Antibody Fv variants against Microvirga Hfq

The target is the RNA-binding protein Hfq from Microvirga, possibly a single domain of it: MAAEHIPSLQDAFLHYLRENKIPVLMFLANGVRLQGYIRSFDKFSIQLARGDSSQVVFKHAISAINPEDDMQLTGPTGES

The starting Fv, numbered sequentially along each chain: VH: QVQLQQSGAELVRPGTSVKVSCKASGYTSKYAGMQWIKQRPGQGLEWIGVIFPAIDVIDYNANFKGKATLTADKSSSIVYMQLSSLTSDDSAVYFCARGWNFLDMAFVYWGQGTTLTVSS VL: DVVMTQTPLSLPVSLGDQASISCSSSQSLLNDFGNTNLHWYLQKPGQSPKLLIYKVSNRASGVPDRFSGSGSGTYFTLKISRVEAEDLGVYFCSQYSDGPVTFGGGTKLEIK

Predicted starting complex, target first:
């Protein structure tokens, strides 16, 4: 398996999650947890969609993004 | 209980290549990366790079581009690191490591280390 | 690349002492996601490193509460309130902000 050149690791991961519509749990710095999929993102923000609605979340407010099709883990690091 | 089991010690000659394996057992996220870290005797730790097999992404420390090549066998949960054109500077202990989250790169699980000796 | 400067290089202690180890970074470790990815590891002789503290102040599972982490921006501290024999070894900090993961040079905690 050969890797493609990418601008940054974080962007490559976000691109994958968006393109494949992977459901995510997004943990905010204030303790709020949001569920949805990534519709779009730029340098400063991520658009998280749920059903017919969406919201823009600024990256500086996000502590973790966990794909939901994995085993669910507590906490931002995914420690079990 | 996640465990990372690395292949055994290697004694090799300069100019050759070597391939070290790291097999994960127990459950981890399929989106977890497998990290590789070098530790020379009496020196600190150097990050070599990471492979994320589920998303076909590899990122290398610039200092190891051309030296290290990371590959994965998704069906067996084994990741490989190949080191090429070996010199005595490549003699070190090499660790594989894994975290949970692509945002923090905290290395929660570590292999036991593979000692590479390049003898001139 | 972010340079991590770790002090002291060697820290001799008596059992029961408080120990304090610091790491400073060549630039702020606050990333685009509002995280400060400063982690601490302990490597005991002949062993792999073990995660102690992640994201500045969060103890990893199974780590005793005598370990605590603090700091922000470019300066970070690991404290051990009462050193026990099992705490001896080499401590490393690590960071991940923009660019490759980098480690501090290590601090050897050893008996006087």
């Amino acid at each position: 398996m050969a890797a493609e050149h990418i601008p940054s690791l974080q962007d490559a991961f976000l691109h994958y999650l968006r393109e494949n519509k992977i459901p995510v749990l997004m943990f905010l710095a204030n303790g709020v947890r949001l569920q949805g999929y990534i519709r779009s993102f730029d340098k400063f923000s991520i658009q998280l969609a749920r059903g017919d609605s969406s919201q823009v979340v600024f990256k500086h407010a996000i502590s973790a993004i966990n794909p939901e099709d994995d085993m669910q883990l507590t906490g931002p690091t995914g420690e079990s | 209980q996640v465990q990372l089991q690395q292949s055994g010690a290697e004694l090799v000659r300069p100019g050759t290549s070597v391939k070290v394996s790291c097999k994960a057992s127990g459950y981890t996220s399929k989106y977890a990366g497998m990290q590789w870290i070098k530790q020379r005797p009496g020196q600190g730790l150097e990050w070599i790079g990471v492979i994320f097999p589920a998303i076909d992404v590899i990122d290398y420390n610039a200092n190891f581009k051309g030296k290290a090549t990371l590959t994965a066998d998704k069906s067996s949960s084994i990741v490989y690191m190949q080191l090429s054109s070996l010199t005595s500077d490549d003699s070190a202990v090499y660790f594989c490591a894994r975290g949970w989250n692509f945002l923090d790169m905290a290395f929660v699980y570590w292999g036991q280390g593979t000692t590479l000796t390049v003898s001139s | 690349d972010v340079v991590m400067t770790q002090t002291p290089l060697s820290l001799p202690v008596s059992l029961g002492d408080q120990a304090s180890i610091s790491c400073s970074s060549s630039q702020s470790l606050l990333n685009d996601f509002g995280n400060t990815n400063l982690h601490w590891y302990l490597q005991k002789p002949g062993q792999s490193p073990k995660l102690l503290i992640y994201k500045v102040s969060n103890r990893a599972s199974g780590v005793p509460d005598r370990f605590s982490g603090s700091g922000s921006g470019t300066y970070f501290t690991l404290k051990i309130s009462r050193v026990e024999a099992e705490d001896l070894g080499v401590y490393f900090c690590s960071q991940y902000s923009d660019g490759p993961v980098t480690f501090g040079g290590g601090t050897k905690l050893e008996i006087k």

All structures and binding outcomes here are computed predictions, and none comes from an assay.

1. VH I58A, D59P and F102L, together with VL D32T, are disfavored by the calculation. In the starting design, which serves as the reference, VH Phe102 lies against target Gln10 and Phe13, and VL Asp32 forms a backbone hydrogen bond with target His60. The variant cannot be placed reliably on Hfq. Proline may distort CDR-H2, but no single substitution can be blamed.

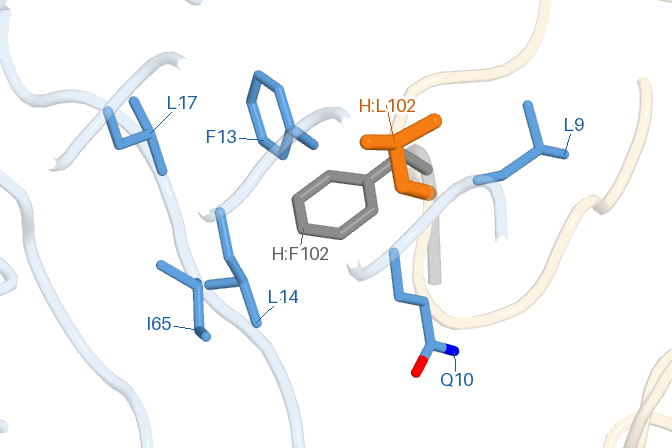
VH F102L near target Leu9, Gln10 and Phe13, with the old side chain gray, the new one orange and target residues blue. The close-ups each come from a single predicted structure, whose polar contacts are dashed; a bond that most other predictions lack is treated as absent in the text.

2. VH F102I with VL S61N leaves the prediction about level. VH Ile102 keeps target Phe13 and trades Gln10 for Leu9, while VL position 61 stays off the interface. The pose shifts, bringing VL Tyr96 onto target Leu9 and taking VH Phe52 and Ile55 off target Phe13. Gains and losses seem to cancel, and the reference is unchanged.

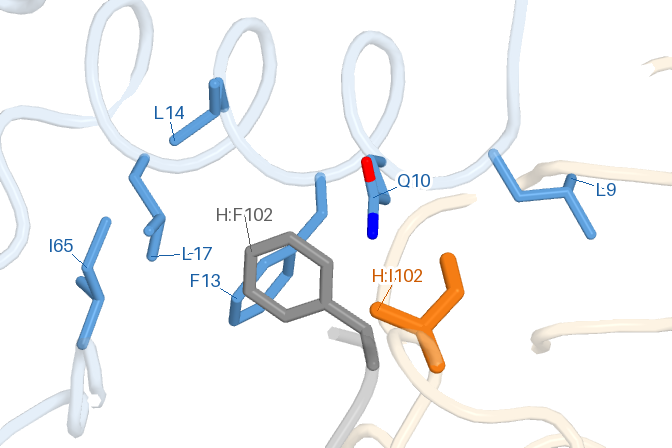
VH F102I with target Leu9, Gln10 and Phe13.

3. VH L103Q comes out ahead in the prediction. The leucine rested against target Gln10 and Ala64. Glutamine hydrogen-bonds through its side chain to the backbone of target Ile65, and through its own backbone to target Gln10. An amide probably suits this spot because it can pair with the main chain of a target strand, which leucine's side chain cannot. This variant becomes the reference.

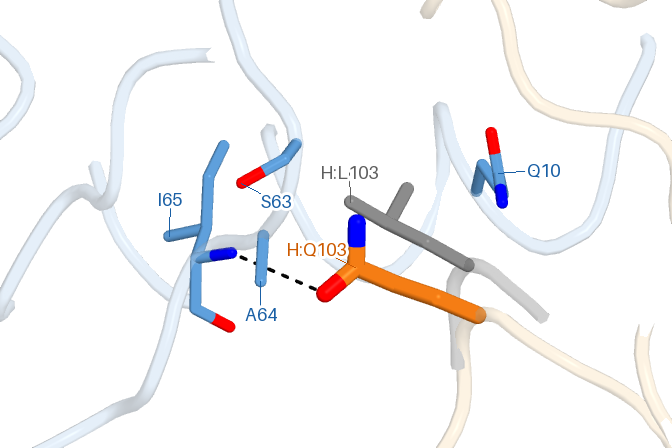
VH L103Q beside target Gln10, Ala64 and Ile65.

4. With VH G99E and Y109W, the modelled interaction is essentially unchanged. VH Gly99 only grazed target Leu73, and neither new side chain finds a lasting partner. Elsewhere, VH Val108 reaches target Pro76, while VL Asp32 and Asn35 lose their hydrogen bonds to target His60 and Ser63. The pair is not kept.

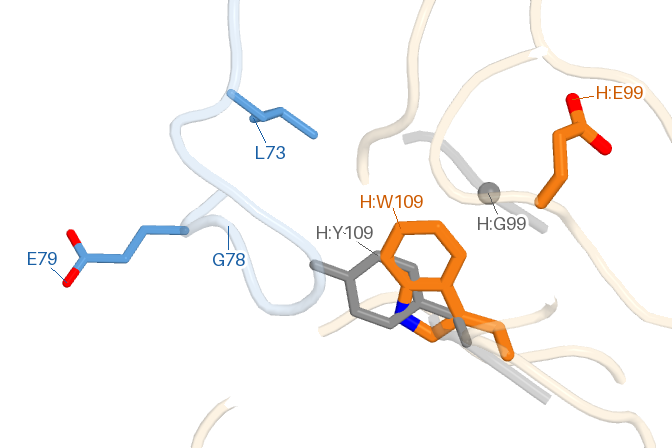
VH Y109W and G99E with target Leu73, Gly78 and Glu79.

5. The calculation is indifferent to VH F102Y. The phenylalanine sat against target Phe13 and Pro67, and tyrosine sits against Phe13 and Gln10. The ring keeps its aromatic neighbor, but the added hydroxyl makes no hydrogen bond to the target, which may be why nothing is gained. The reference stands.

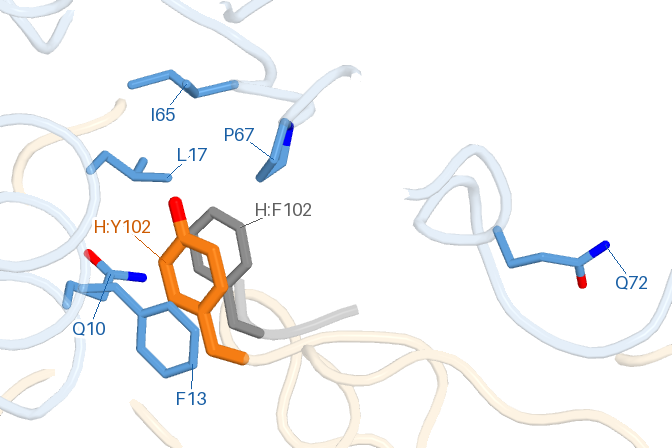
VH F102Y among target Gln10, Phe13 and Pro67.

6. The modelled interaction gets stronger with VH T28V and F102I. VH position 28 has no steady contact before or after. VH Ile102 gives up target Pro67, keeps Phe13, adds Leu9 and forms a backbone hydrogen bond to Gln10, while VH Gln103 settles against target Phe13. A compact hydrophobic side chain plausibly fits this helix face well. However, F102I was neutral in variant 2, so the gain may depend on VH Gln103 or Val28. Both substitutions enter the reference.

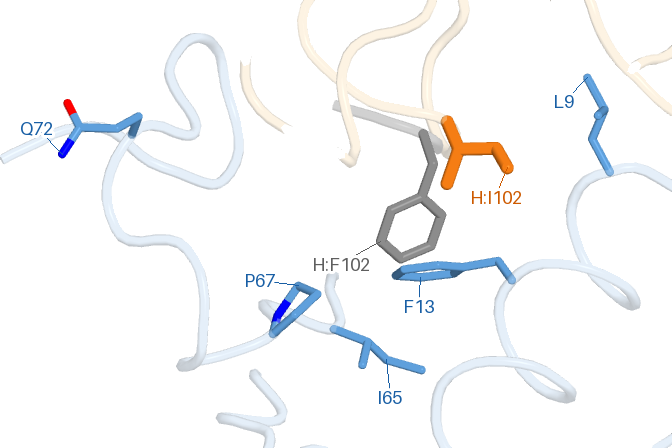
VH F102I with target Leu9, Phe13 and Pro67.

7. VH G99T falls behind in the prediction and is dropped. Neither glycine nor threonine holds a contact with the target, but nearby VH Ile102 loses its backbone hydrogen bond to target Gln10. Size alone is a poor explanation, since glutamate was tolerated here in variant 4. Branching close to the backbone may instead alter the shape of CDR-H3.

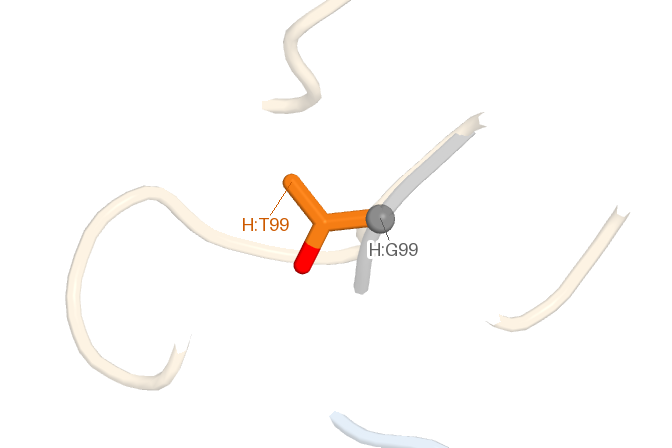
VH G99T, with no target residue close enough to be drawn.

8. VH F52V is favored by the calculation and joins the reference. By this stage the phenylalanine only brushes target Leu9, and valine has no steady contact at all. The changes lie elsewhere: VH Ile55 reaches target Phe13 and VL Tyr96 hydrogen-bonds to target Gln10, although other contacts lapse. Removing an underused ring may let the neighboring loops settle, but the contacts do not clearly explain the gain.

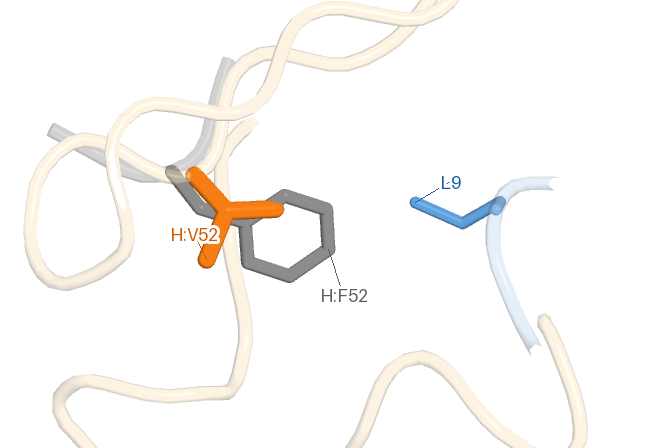
VH F52V near target Leu9.

9. VL Y54F makes no appreciable difference to the prediction. This framework tyrosine lay against target Pro76, whereas phenylalanine has no stable partner. VH Asn101 also loses its hydrogen bond to target Thr77. These contacts with the target's C-terminal tail appear dispensable, and the reference stays as it is.

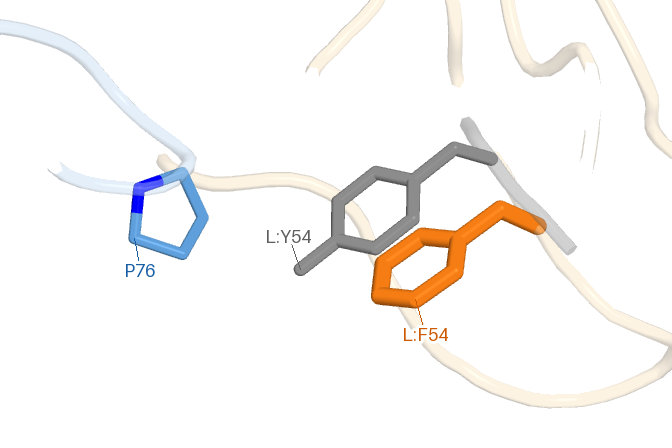
VL Y54F near target Pro76.

10. VH V28A with Y31R makes the modelled interaction much weaker. VH Val28 had only glancing contacts, and alanine has none that last. VH Tyr31, by contrast, nestled among target Phe13, Tyr16, Leu17, Pro67, Asp69 and Asp70, hydrogen-bonding to Asp69. Arginine forms salt bridges with both aspartates and a hydrogen bond to target Tyr16, but leaves Phe13, Leu17 and Pro67. VH Lys30 also loses its salt bridge to target Asp69. Charge pairing probably cannot replace the ring's hydrophobic fit, though the substitutions are not tested separately. Neither is kept.

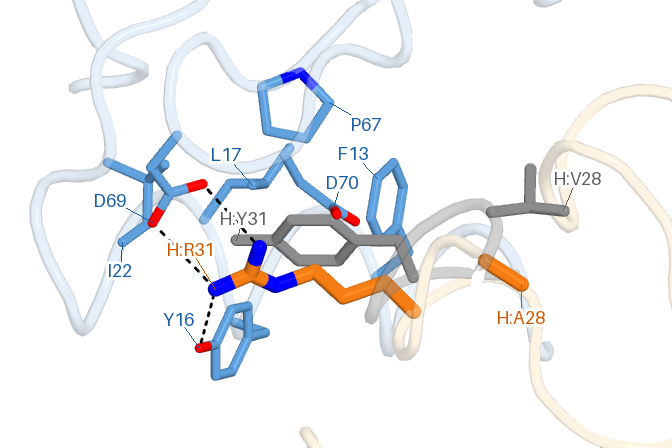
VH Y31R and V28A with target Phe13, Tyr16, Leu17, Pro67, Asp69 and Asp70.

11. The calculation strongly disfavors VH Q103W. Tryptophan spreads over target Gln10, Phe13, Leu14 and Ile65 and makes a backbone hydrogen bond to Gln10, but forfeits glutamine's bond to the Ile65 backbone. VH Val50 and Asp59 come away from target Leu9, and VH Tyr31 from target Leu17. The bulky ring seems to displace its neighbors, and, as with leucine, that polar link to the strand is missing. The reference keeps glutamine.

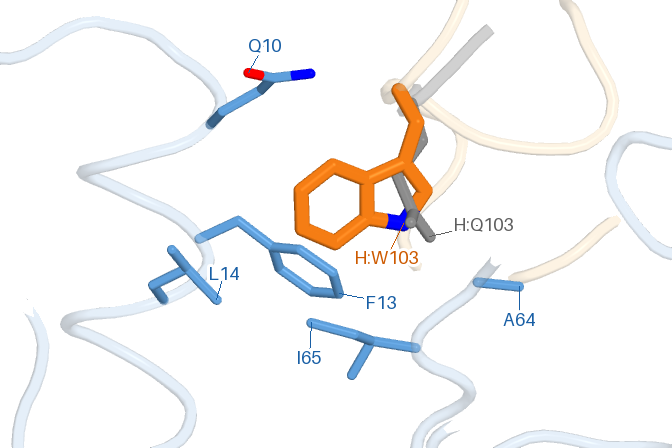
VH Q103W against target Gln10, Phe13, Leu14 and Ile65.

12. VH I102R comes out far behind in the prediction. Like isoleucine, arginine touches target Leu9 and Phe13, but a hydrogen bond to the Leu9 backbone replaces the one to Gln10. VH Ile55 and Asp59 also lose hold of target Phe13 and Leu9, respectively. The likely cost is a charge without an acidic partner in a hydrophobic site that has accepted phenylalanine, tyrosine and isoleucine. The substitution is discarded.

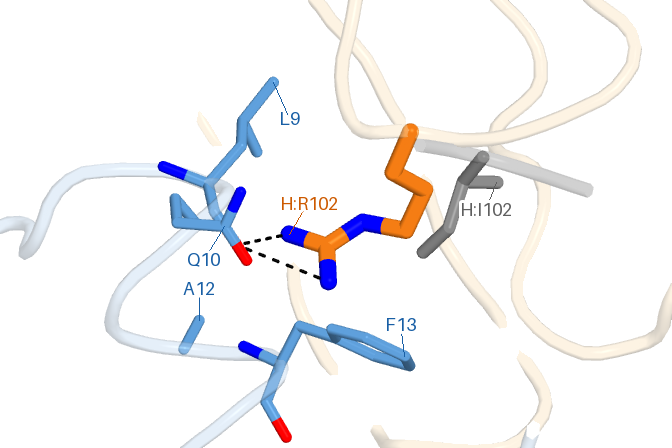
VH I102R next to target Leu9, Gln10 and Phe13.

13. For VH Y27Q, the prediction holds steady. Tyrosine only skimmed target Gln72, and glutamine rests against it more fully, while VH Tyr31 slips off target Leu17. This peripheral position apparently does not require a ring. The reference retains tyrosine.

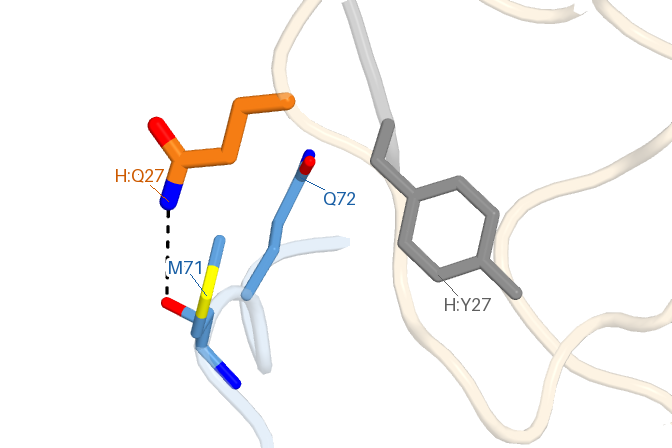
VH Y27Q beside target Met71 and Gln72.

14. VH W100R, combined with VL L29I, F33Y and N35Q, strengthens the modelled interaction. VH position 100 moves from target Gly75 and Pro76 to Glu79, where arginine makes contact without a salt bridge. VL Tyr33 keeps target Lys59 and Ile62 but releases Ile46, and VL position 29 remains out of contact. VL Gln35 hydrogen-bonds to the backbone of target Ser63, which the shorter asparagine hardly reached in the reference. VL Asp32 exchanges its backbone bond with target His60 for a salt bridge to Lys43. Better polar pairing may explain the gain, though no substitution is isolated. All four pass into the reference.

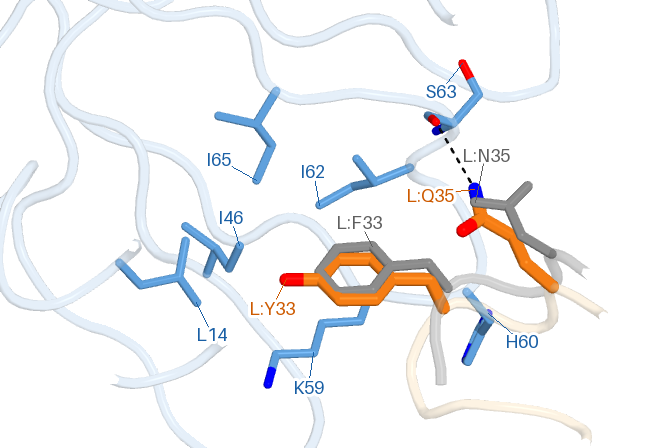
VL F33Y and N35Q with target Ile46, Lys59, Ile62 and Ser63.

15. Predicted binding weakens with VL Y96S. The tyrosine both leaned on target Gln10 and hydrogen-bonded to it. Serine keeps a hydroxyl but is presumably too short to deliver it, and makes no steady contact. New packing of VH Gln103 against target Ile65 does not make up the difference, so tyrosine stays.

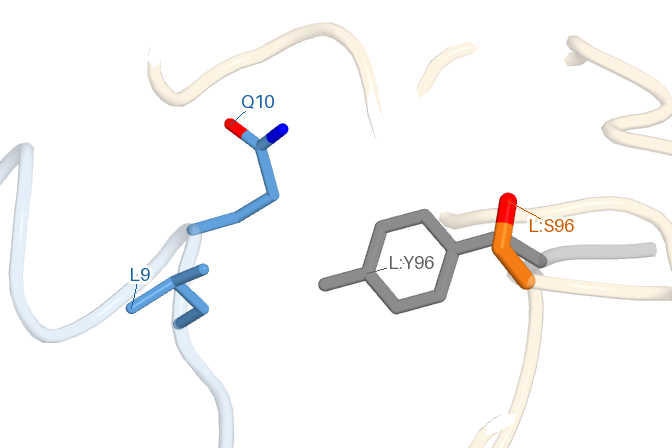
VL Y96S near target Leu9 and Gln10.

16. VH Y31K and I55D, together with VL Y33H and Y96R, are heavily disfavored by the calculation. No dependable binding geometry emerges, so the new contacts are unknown. The substitutions remove the VH Tyr31 ring from its hydrophobic site, VH Ile55 from target Tyr16, VL Tyr33 from target Lys59 and Ile62, and VL Tyr96 from target Gln10. Replacing so much packing surface with charged or polar groups is a plausible cause, but the individual effects cannot be separated. None is carried forward.

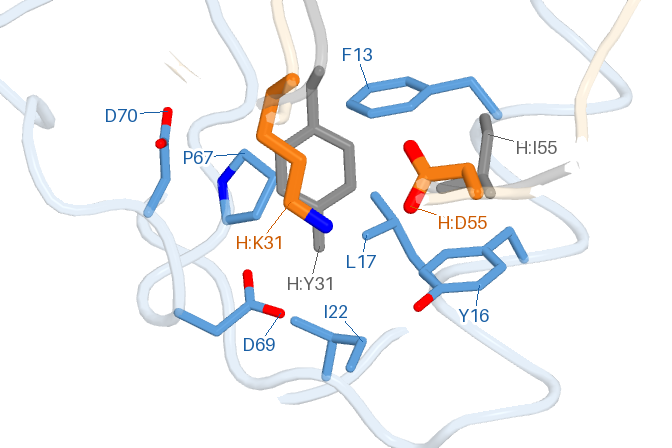
VH Y31K and I55D, laid onto the reference's pose, with target Phe13, Tyr16, Leu17 and Asp69.

The best design overall is variant 14, which carries VH T28V, F52V, W100R, F102I and L103Q and VL L29I, F33Y and N35Q. It comes out far ahead of the start in the prediction, with a confidently modelled interface.

Its sequence: VH: QVQLQQSGAELVRPGTSVKVSCKASGYVSKYAGMQWIKQRPGQGLEWIGVIVPAIDVIDYNANFKGKATLTADKSSSIVYMQLSSLTSDDSAVYFCARGRNIQDMAFVYWGQGTTLTVSS VL: DVVMTQTPLSLPVSLGDQASISCSSSQSILNDYGQTNLHWYLQKPGQSPKLLIYKVSNRASGVPDRFSGSGSGTYFTLKISRVEAEDLGVYFCSQYSDGPVTFGGGTKLEIK

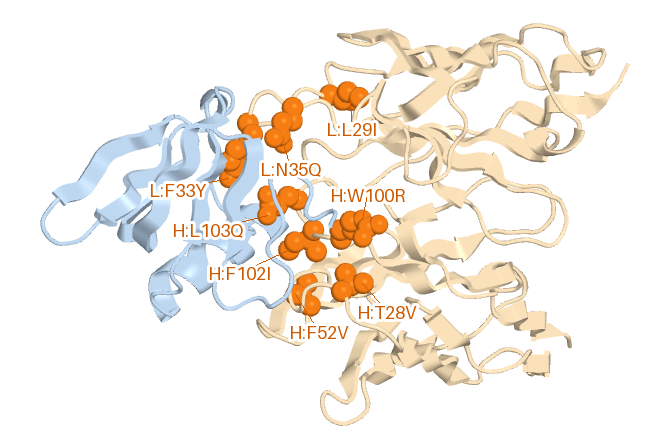
The whole final complex, with the target pale blue, the binder pale orange and side chains that differ from the start as orange spheres.

On Hfq, the predictions favor hydrophobic cover for the helix face formed by Leu9, Ala12, Phe13, Tyr16 and Leu17. VH Ile102 and Tyr31 are central to this, supported by VH Val50, Ile55, Val57 and Met105. Position 102 suits an uncharged, hydrophobic side chain, and position 31 appears to suit a ring that can also hydrogen-bond to target Asp69. At VH position 52, small valine is preferred to phenylalanine.

Around that core, the predictions favor polar groups with enough reach: VH Gln103 for the backbone of target Ile65, VL Tyr96 for target Gln10 and, less certainly, VL Gln35 for the backbone of target Ser63. Complementary charges sit at the rim, with VH Lys30 facing target Asp69 and VL Asp32 facing target Lys43 and Lys59.

The calculation argues against arginine at VH 102, tryptophan at VH 103, threonine at VH 99, serine at VL 96 and, from combined variants only, a positive charge at VH 31. Added contacts do not help when they come at the expense of the core, and those with the target's tail around Pro76 and Thr77 appear to count for little.